# A minibinder for a *Desulfurococcus mucosus* protein, mutation by mutation

Target sequence: MKYVLITVRDDEVSSFEAAEKLLVYDVEEGRPVKSLGRPVTPDLLEDVVEEYDAWVLFTRGITRENREPVEEAGIKIVETRAGSVVDVVKEFFTW

Starting binder sequence: SLELVDAEADVVVESDGFYIFDASMRIGDRVYSGLVFARVDPDEPENPAKFAYEDEDGRSVLRTLTVRIVPN

A model of the two together, with the target as the first chain:
Amino acid sequence: MKYVLITVRDDEVSSFEAAEKLLVYDVEEGRPVKSLGRPVTPDLLEDVVEEYDAWVLFTRGITRENREPVEEAGIKIVETRAGSVVDVVKEFFTW
Amino acid sequence: SLELVDAEADVVVESDGFYIFDASMRIGDRVYSGLVFARVDPDEPENPAKFAYEDEDGRSVLRTLTVRIVPN
């Protein structure tokens, strides 16, 4: 199983600050397995990394202020212009 | 362990699946740090992958490459 994190708003990929949800997404099965609401705290991020081995975050963007706690949780941030979650999968997980 | 065509990574491959790992790669005269996204079958010597990095202008780039499994 391979899980990644995606920030979403209105079922589209969003910036970190605009997100309504943080999805834990199974890229092999092509579906979300967990949806986490706000606030996205450092403790929540650390728990997600540990439970799902999900350490890559896809987002439209993130402020410098918010980048530090995300990276301190062991998460690598990938900024994408993808509009939908499916487009993220097509961009990064299709070979 | 996976090996990039132009670089090495210290990743243990025990099963078929999707792999994401940190890597550095020389592209031209510069070395870039980024993420490799790979589809790996441990019975295949070479597997398709993508490398996501930021170029010297800060732009996100995604390039296609091949990763190779090597014995430990």
């Amino acid at each position: 199983m391979k899980y990644v994190l995606i920030t979403v708003r209105d079922d589209e990929v969003s910036s970190f600050e605009a997100a309504e949800k943080l999805l834990v997404y199974d890229v092999e099965e092509g579906r979300p397995v967990k949806s986490l609401g706000r606030p996205v705290t450092p403790d929540l991020l650390e728990d997600v990394v540990e439970e799902y081995d999900a350490w890559v975050l896809f987002t439209r963007g993130i402020t410098r202020e918010n980048r530090e706690p995300v990276e301190e949780a062991g998460i690598k941030i990938v900024e994408t212009r993808a509009g939908s979650v499916v487009d993220v999968v097509k961009e990064f997980f299709t070979w | 362990s996976l090996e990039l065509v132009d670089a090495e990574a210290d990743v243990v491959v025990e099963s078929d699946g999707f792999y994401i790992f940190d890597a550095s790669m020389r592209i031209g005269d510069r070395v870039y740090s980024g993420l490799v996204f790979a589809r790996v079958d441990p019975d295949e010597p070479e597997n398709p992958a993508k490398f996501a990095y930021e170029d010297e202008d800060g732009r996100s780039v995604l390039r296609t490459l091949t990763v190779r499994i090597v014995p430990n």

The target is a dinitrogenase iron-molybdenum cofactor biosynthesis domain-containing protein, and the binder has 72 residues. The site includes a hydrophobic surface formed by the target's Val27, Trp55, Val56, Phe58, Phe92, Phe93 and Trp95, with charged residues such as Lys2, Glu28, Lys76, Glu79 and Glu91 around it. The binder covers it with side chains from its second through fifth strands.

All structures and binding effects here are computed, not measured. Each variant is built on and compared with the template, the best design so far. Mutations are always in the binder.

## The edge near the target's Val27, and the periphery

How does predicted binding shift with Glu14→Asp and Phe18→Ile? Glu14 lies in a loop away from the target. Phe18, on the second strand, lies against the target's Lys2, Val27, Glu28, Phe93 and Trp95 and hydrogen-bonds to Glu28 through its backbone.

It shifts upward, and this variant becomes the template. Ile18 keeps the target's Val27, Glu28, Phe93 and Trp95 as neighbors, though the hydrogen bond is absent, and Asp14 stays clear. Isoleucine's branched side chain suits a strand and may fit here better than a ring, but neither mutation is tested alone.

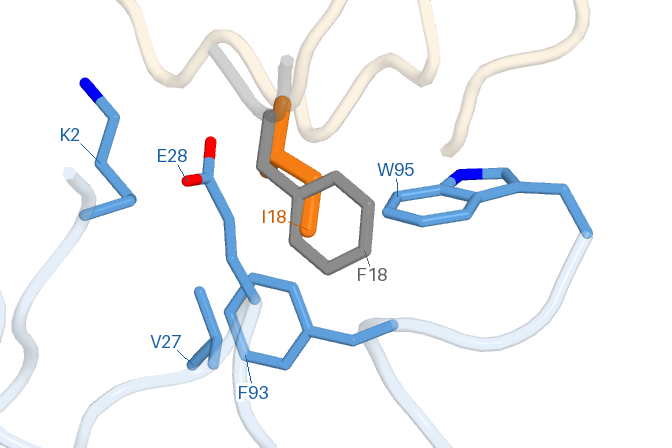
Phe18→Ile, with the old side chain in gray, the new one in orange and the target's Lys2, Val27, Glu28, Phe93 and Trp95 in blue. These views use one predicted model apiece and draw its polar contacts as dashes; the discussion ignores those that don't recur across predictions.

Are Ser1→Arg and Asp10→Glu a predicted improvement on the template? Ser1 begins the binder's chain and Asp10 is on its first strand, and neither has a lasting contact with the target.

No, they are a step backward. The new residues do not engage the target either, so the contacts leave the loss unexplained.

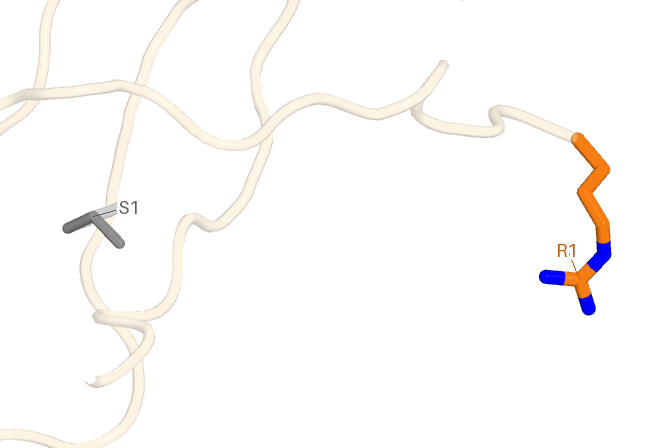
Ser1→Arg, with the old binder laid onto the new pose and no target residue near enough to draw.

Do Ile18→Val and Arg39→Met leave predicted affinity intact? Ile18 meets the target's Val27, Glu28, Phe93 and Trp95, and Arg39, on the third strand, rests against that same tryptophan.

No, it drops. Val18 keeps those neighbors and adds the target's Lys2 and the backbone bond to Glu28. Met39 still reaches the target's Trp95, but the binder's Phe37 loses its backbone bond to that residue and Lys50 loses contact with it. Arginine's flat, charged tip suits an aromatic ring, so its removal may be the cost.

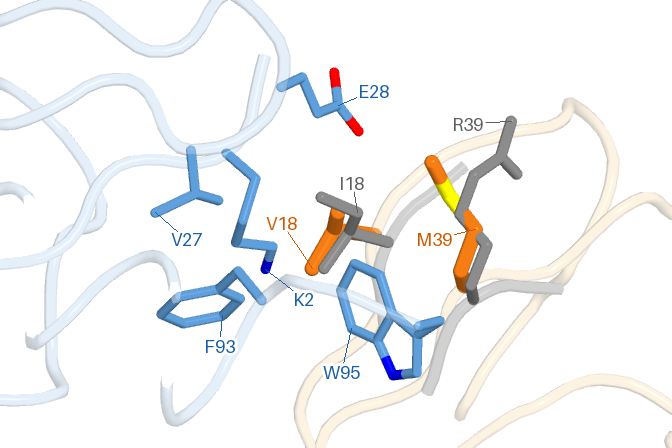
Ile18→Val and Arg39→Met beside the target's Val27, Glu28, Phe93 and Trp95.

True or false: Glu54→Thr with Val70→Leu is predicted to outperform the template? Glu54, on the fourth strand, sits near the like charge of the target's Glu79, while Val70 is in a loop off the interface.

False, the two roughly tie, and the template stays. Neither new residue engages the target. The like-charge pairing disappears, but so does the contact between the binder's Phe37 and the target's Val56. Any repulsion may be mild, or its relief may be offset.

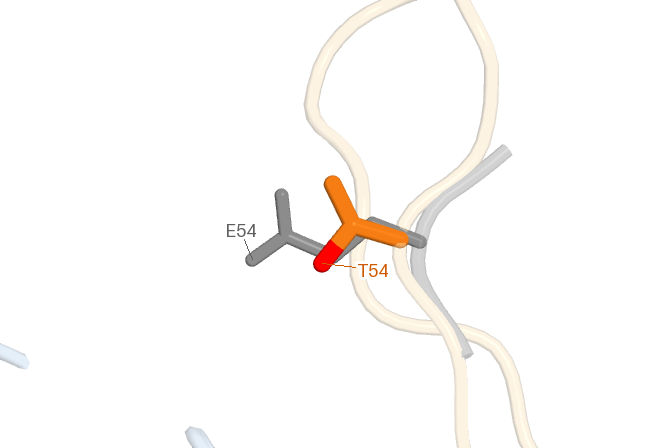
Glu54→Thr, with no target residue close enough to show.

## The hydrophobic center and its surroundings

Do Phe37→Val and Pro48→Ala hurt predicted binding? Phe37, on the third strand, nestles among the target's Val56, Phe58, Phe92 and Phe93 and makes a backbone hydrogen bond to Trp95. Pro48, on the fourth, leans on that tryptophan.

Yes, they hurt it. Val37 keeps the bond and touches the target's Phe93 and Trp95, but no longer reaches Val56, Phe58 or Phe92. Ala48 still meets the tryptophan, and the binder's Asp22 gains contact with the target's Trp55. Valine probably leaves the aromatic cluster underfilled, though losing proline may also matter.

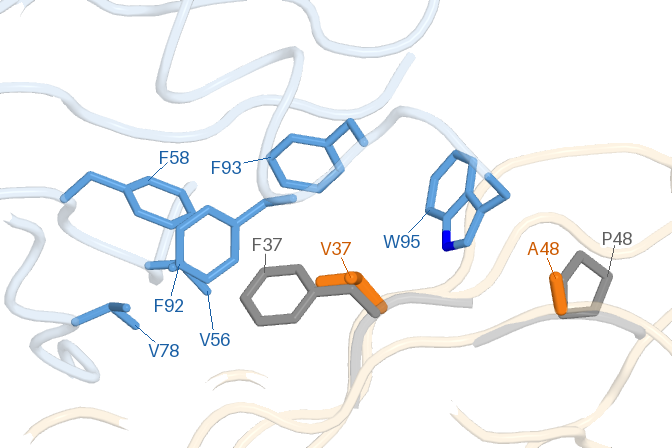
Phe37→Val and Pro48→Ala with the target's Val56, Phe58, Phe92, Phe93 and Trp95.

Do Ile18→Phe and Ile20→Thr make the modelled binder stickier? Ile18 sits by the target's Val27, Glu28, Phe93 and Trp95, and Ile20, on the same strand, touches Lys2, Trp55, Val56 and Phe93.

No, it is less sticky. Phe18 holds the same neighbors and adds a backbone hydrogen bond with the target's Met1, but Thr20 reaches only Met1 and Trp55. A small polar side chain seems a poor cover for the target's Val56 and Phe93, although reversing the earlier mutation at 18 could contribute.

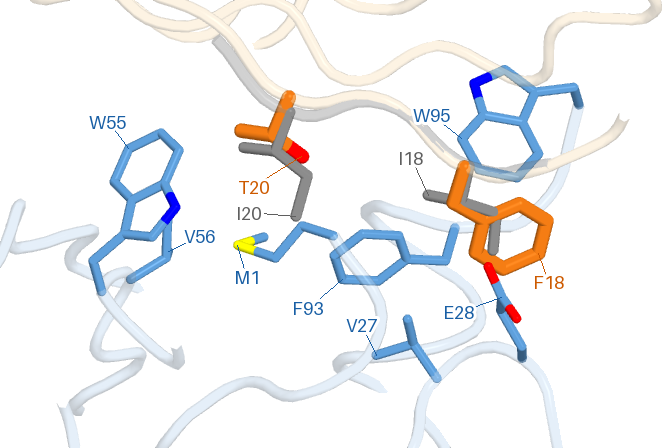
Ile18→Phe and Ile20→Thr near the target's Met1, Val27, Trp55, Val56 and Phe93.

Which way, if any, does predicted binding move with Leu4→Ile and Ala7→Gly? Both positions are in the binder's opening loop and make no sustained target contact.

It moves upward, and both mutations join the template. The new residues also stay off the target. Elsewhere, the binder's Ile18 gains the backbone bond to the target's Glu28, while Phe37 loses touch with Val56. A small adjustment of the pose is possible, but the contacts give no clear explanation.

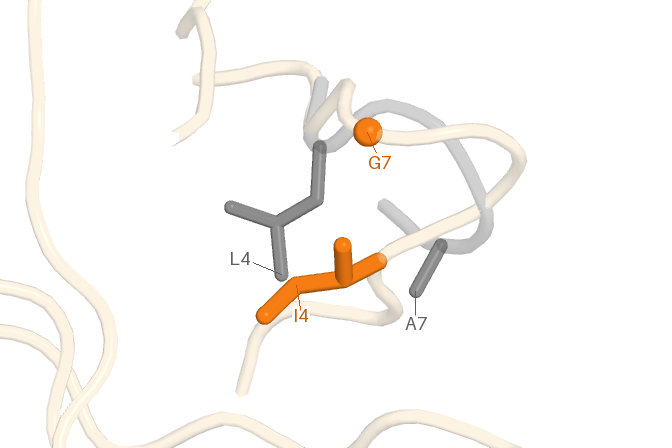
Leu4→Ile and Ala7→Gly, with no target residue within drawing range.

## Around the target's Trp95 and Trp55

Would Ala38→Trp and Ala49→Leu improve on the template in the prediction? These alanines, on the third and fourth strands, only graze the target's Trp95.

No, they are a large step backward. The bigger side chains still only graze it. The binder's Ile18 loses the target's Lys2 and its bond to Glu28, and Ile20 loses Val56. Side chains alternate faces along a strand, so these two probably point into the binder, where extra bulk could distort the sheet.

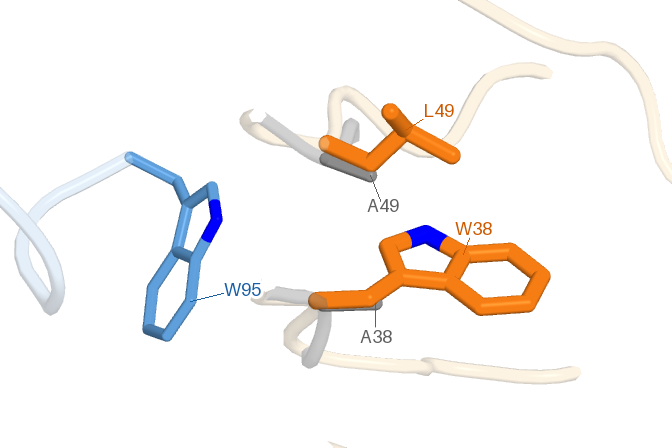
Ala38→Trp and Ala49→Leu beside the target's Trp95.

Does predicted affinity survive Phe37→Tyr and Arg39→Leu? Phe37 contacts the target's Phe58, Phe92 and Phe93 and bonds to Trp95 through its backbone, while Arg39 lies along that tryptophan.

No, it drops sharply. Both new residues keep the same partners, although the binder's Ser60 loses its hydrogen bond to the backbone of the target's Glu79. Tyrosine may put a hydroxyl in hydrophobic surroundings, and leucine cannot offer the tryptophan a positive charge. Either could be responsible.

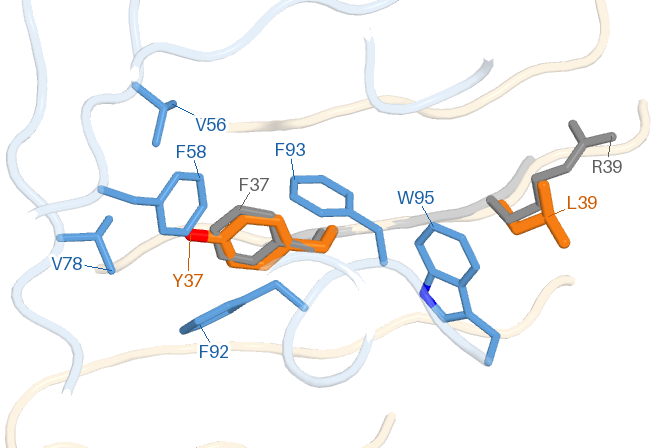
Phe37→Tyr and Arg39→Leu among the target's Phe58, Phe92, Phe93 and Trp95.

True or false: the model puts Phe21→His with Pro48→Ala ahead of the template? Phe21, on the second strand, just brushes the target's Trp55, and Pro48 rests on Trp95.

False, it falls far behind. Both contacts persist, but the binder's Ile18 loses its bond to the target's Glu28. Phe21 probably faces the binder's core, where polar histidine would be unwelcome. Pro48→Ala has now appeared in two weaker variants, though never alone.

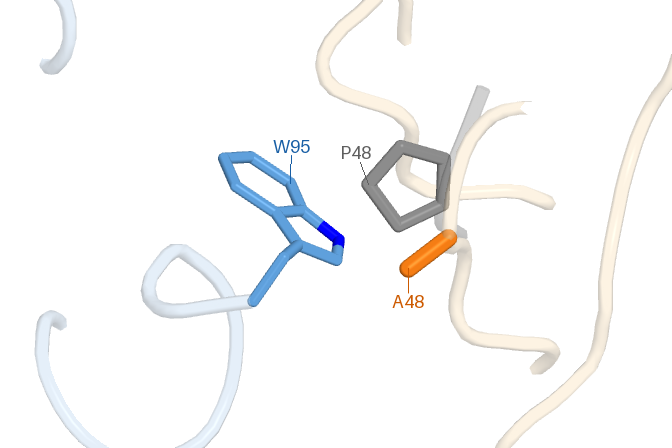
Pro48→Ala next to the target's Trp95.

Is predicted binding harmed by Phe21→Met and Lys50→Arg? Phe21 skims the target's Trp55. Lys50, on the fourth strand, hydrogen-bonds to the backbone of the target's Glu91 and Thr94 and lies against Phe92 and Trp95.

Yes, badly. Arg50 keeps the hydrogen bonds and the tryptophan contact but loses the target's Phe92, and the binder's Ile18 loses Lys2. Met21 remains marginal to the interface. Arginine's broad tip may fit less neatly than lysine's, or the binder may miss the support of the ring at 21.

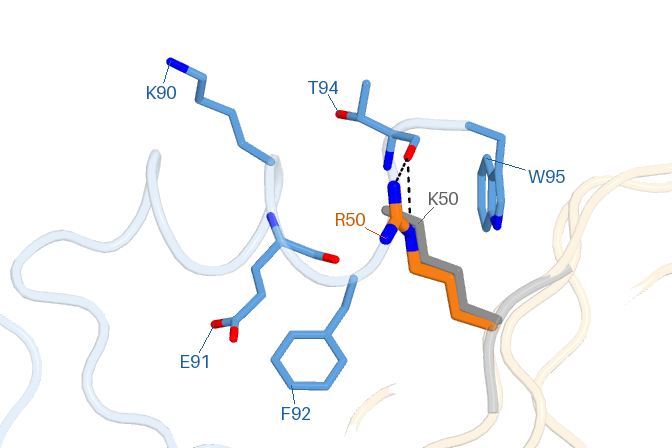
Lys50→Arg with the target's Glu91, Phe92, Thr94 and Trp95.

Is the binder predicted to be stickier with Leu35→Met and Phe37→Leu? On the third strand, Leu35 touches the target's Trp55, Val56 and Lys76, while Phe37 meets Phe58, Phe92 and Phe93 and bonds to Trp95.

No, it is much less sticky. Met35 trades the target's Trp55 and Lys76 for Phe58 and Val78. Leu37 gives up Phe58, and the binder's Ile18 and Ile20 both lose Lys2. The new pair is still hydrophobic, which suggests that shape matters here too.

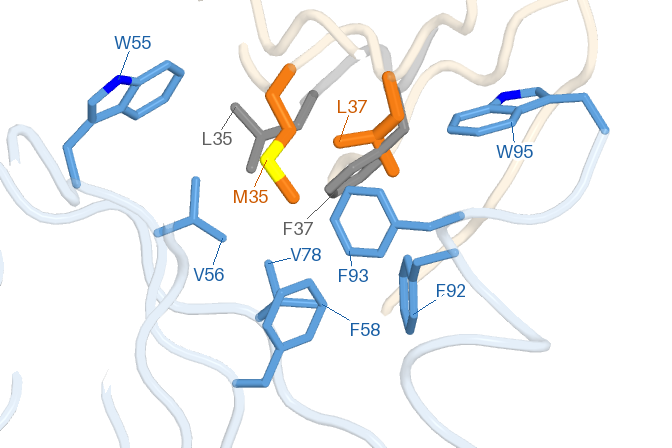
Leu35→Met and Phe37→Leu against the target's Trp55, Val56, Phe58, Val78 and Phe92.

Where does computed binding go with Ile20→Val and Phe21→Leu? Ile20 contacts the target's Lys2, Trp55, Val56 and Phe93, and Phe21 only skirts Trp55.

It goes down. Val20 touches just the target's Met1 and Trp55, and Leu21 no longer holds a contact. The binder's Ile18 swaps its links to Lys2 and Glu28's hydrogen bond for a backbone bond with the target's Met1, and Leu35 loses Trp55. Valine repeats threonine's pattern at 20, suggesting that reach matters beyond polarity, though the mutation at 21 may share the blame.

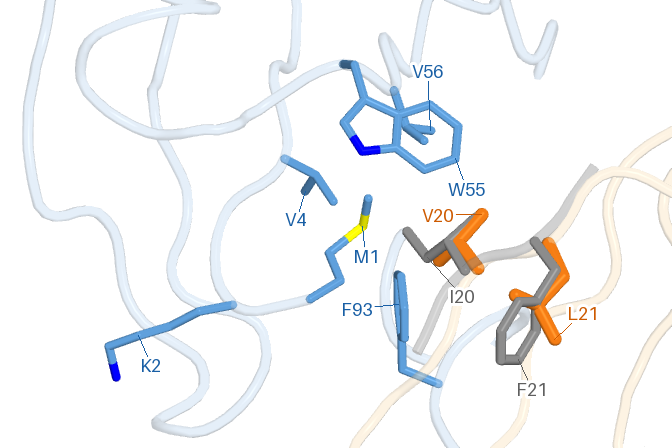
Ile20→Val and Phe21→Leu near the target's Met1, Lys2, Trp55, Val56 and Phe93.

Do Leu35→Met and Lys50→Phe count as a predicted improvement? Leu35 sits against the target's Trp55, Val56 and Lys76. Lys50 bonds to the backbone of the target's Glu91 and Thr94, alongside Phe92 and Trp95.

No, they are a major setback. The variant has no reliably predicted position on the target, so its contacts cannot be read. Phenylalanine's side chain cannot donate lysine's hydrogen bonds, which is a plausible cause, but Met35 also appeared in an earlier, much weaker variant.

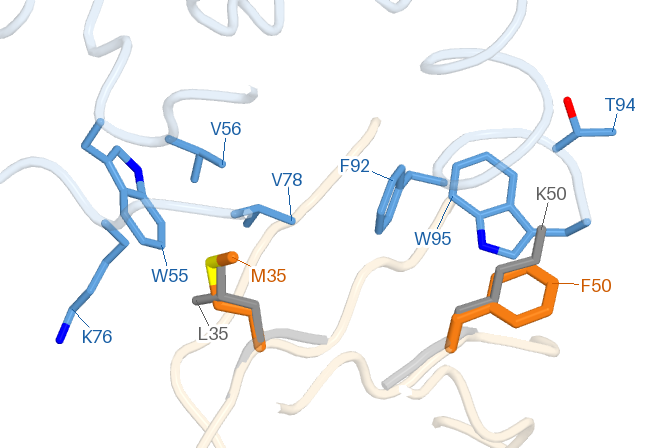
Lys50→Phe and Leu35→Met, with the variant laid onto the earlier design's pose by the target's Trp55, Val56, Phe92, Thr94 and Trp95.

Is modelled affinity preserved with Phe21→Ile and Ala38→Met? Phe21 lightly touches the target's Trp55, and Ala38 does the same to Trp95.

No, it falls. The new contacts are just as faint, while the binder's Ile18 loses the target's Lys2 and Ser60 loses its bond to Glu79. As before, changes at these probably inward-facing positions may disturb the sheet that presents the binding side chains.

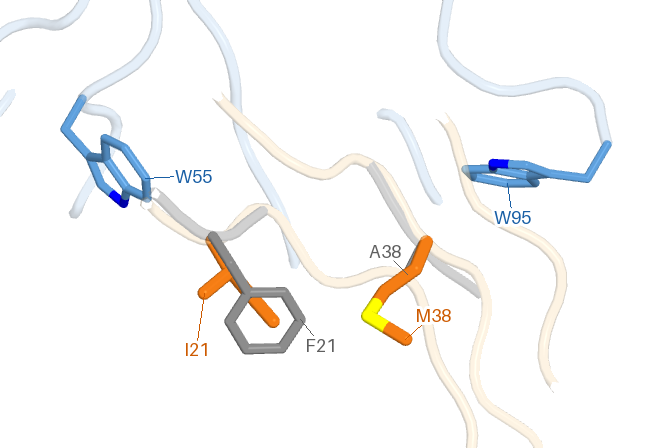
Phe21→Ile and Ala38→Met with the target's Trp55 and Trp95.

## The rims near the target's Glu28 and Glu79

True or false: Ile18→Leu with Leu62→Phe should beat the template in the model? Ile18 contacts the target's Lys2, Val27, Glu28, Phe93 and Trp95, with a backbone bond to Glu28. Leu62, on the fifth strand, meets the target's Glu91 and Phe92.

False, it underperforms by a wide margin. Leu18 keeps the bond but loses the target's Lys2 and Phe93, and the binder's Ile20 also loses Lys2. Phe62 finds no new partner. Leucine's different branching may fit poorly at 18, or the ring may crowd position 62.

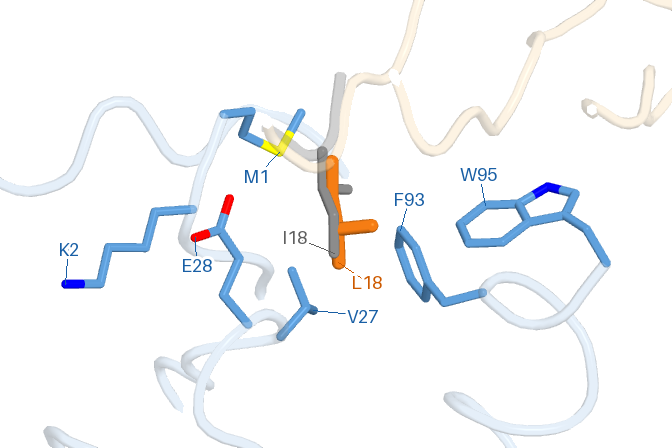
Ile18→Leu among the target's Lys2, Val27, Glu28, Phe93 and Trp95.

Do Pro42→Leu and Ser60→Thr damage predicted binding? Pro42 is in a loop clear of the target, and Ser60, on the fifth strand, hydrogen-bonds to the backbone of the target's Glu79.

No, they help, and both enter the template. Thr60 keeps the bond and adds contact with the target's Phe92, while Leu42 stays off the interface. Threonine retains serine's hydroxyl and adds a methyl group, a likely advantage beside an aromatic ring, although the loop mutation may contribute.

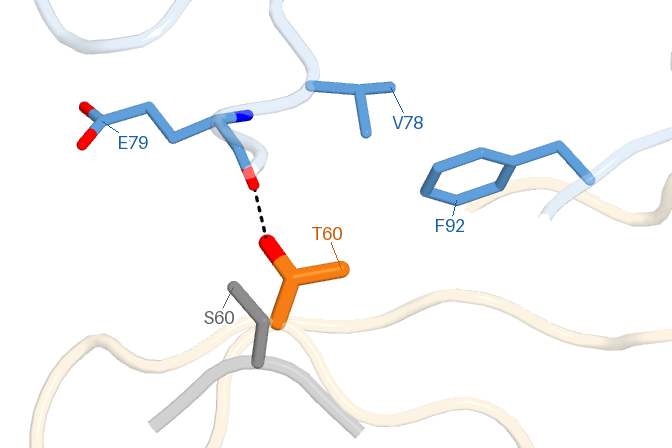
Ser60→Thr beside the target's Val78, Glu79 and Phe92.

Would Gly17→Asn and Arg39→Leu give a stickier binder in the prediction? Gly17, on the second strand, scarcely reaches the target's Glu28, and Arg39 lies against Trp95.

No, a far less sticky one. Asn17 forms a hydrogen bond to the target's Glu28, but the binder's Ile18 loses its own bond and contact with that residue, as well as Lys2. The new bond may come at its neighbor's expense. Leu39 still meets the target's Trp95, yet every variant lacking Arg39 has fared worse.

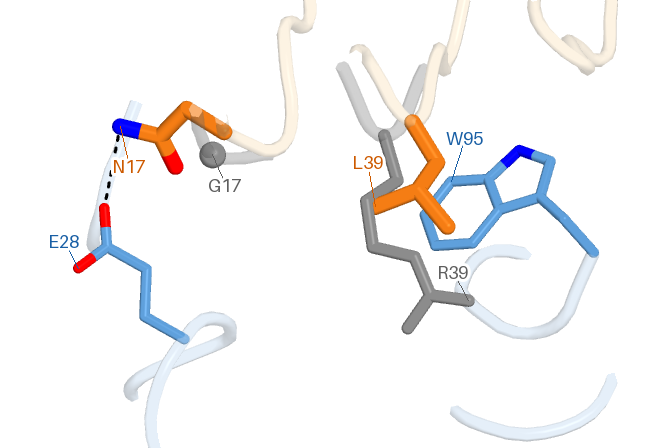
Arg39→Leu and Gly17→Asn with the target's Glu28 and Trp95.

How does predicted binding respond to Pro48→Trp and Thr60→Lys? Pro48 rests against the target's Trp95, while Thr60 bonds to the backbone of Glu79 and touches Phe92.

It weakens. Trp48 still contacts the target's Trp95. Lys60 lies against the target's Glu79 without forming a salt bridge, and gives up both the hydrogen bond and Phe92, which the binder's Lys50 now touches. A short hydroxyl-bearing residue seems to suit 60 better than an opposite charge, though the bulk at 48 may also cost something.

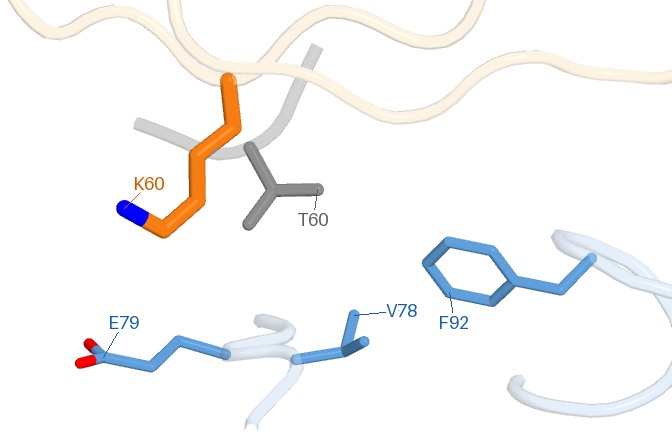
Thr60→Lys near the target's Val78, Glu79 and Phe92.

## What the target wants

The best design overall carries Leu4→Ile, Ala7→Gly, Glu14→Asp, Phe18→Ile, Pro42→Leu and Ser60→Thr. It is predicted to bind far better than the starting binder, and its interface is modelled with confidence.

Its sequence is: SLEIVDGEADVVVDSDGIYIFDASMRIGDRVYSGLVFARVDLDEPENPAKFAYEDEDGRTVLRTLTVRIVPN

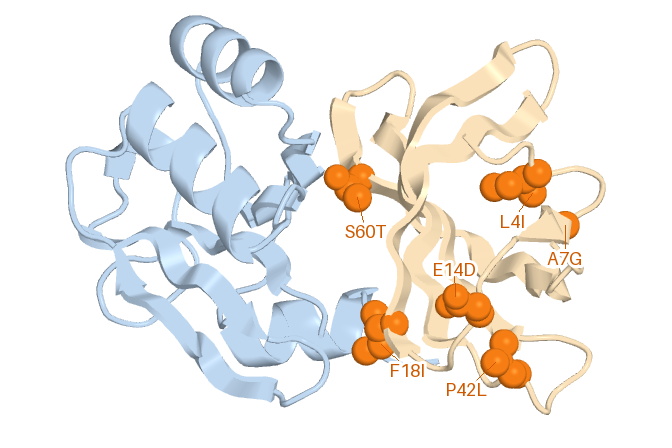
The whole final complex, with the target in pale blue, the binder in pale orange and the side chains that differ from the start as orange spheres.

Since mutations come in pairs, preferences at single positions are inferences. The predictions favor a closely fitted hydrophobic center: isoleucine at binder position 18 by the target's Val27 and Phe93, isoleucine at 20 and leucine at 35 over Trp55 and Val56, and phenylalanine at 37 among Phe58, Phe92 and Phe93. Beside the target's Trp95, they favor the binder's Arg39 and Pro48.

At the rim, they favor lysine at 50 to bond with the backbone of the target's Glu91 and Thr94, threonine at 60 to serve both Glu79 and Phe92, and leucine at 62. The binder's Asp22 and Glu54 form salt bridges with the target's Lys76 and Arg67, although the first is never varied and the second can be replaced with little predicted change.

The predictions argue against shortening the binder's side chains at 20 or 37, removing the positive charges at 39 or 50, replacing Phe21, or enlarging Gly17, Ala38 or Ala49. They favor keeping the shapes that already fit the target, with only modest changes to the side chains that meet it.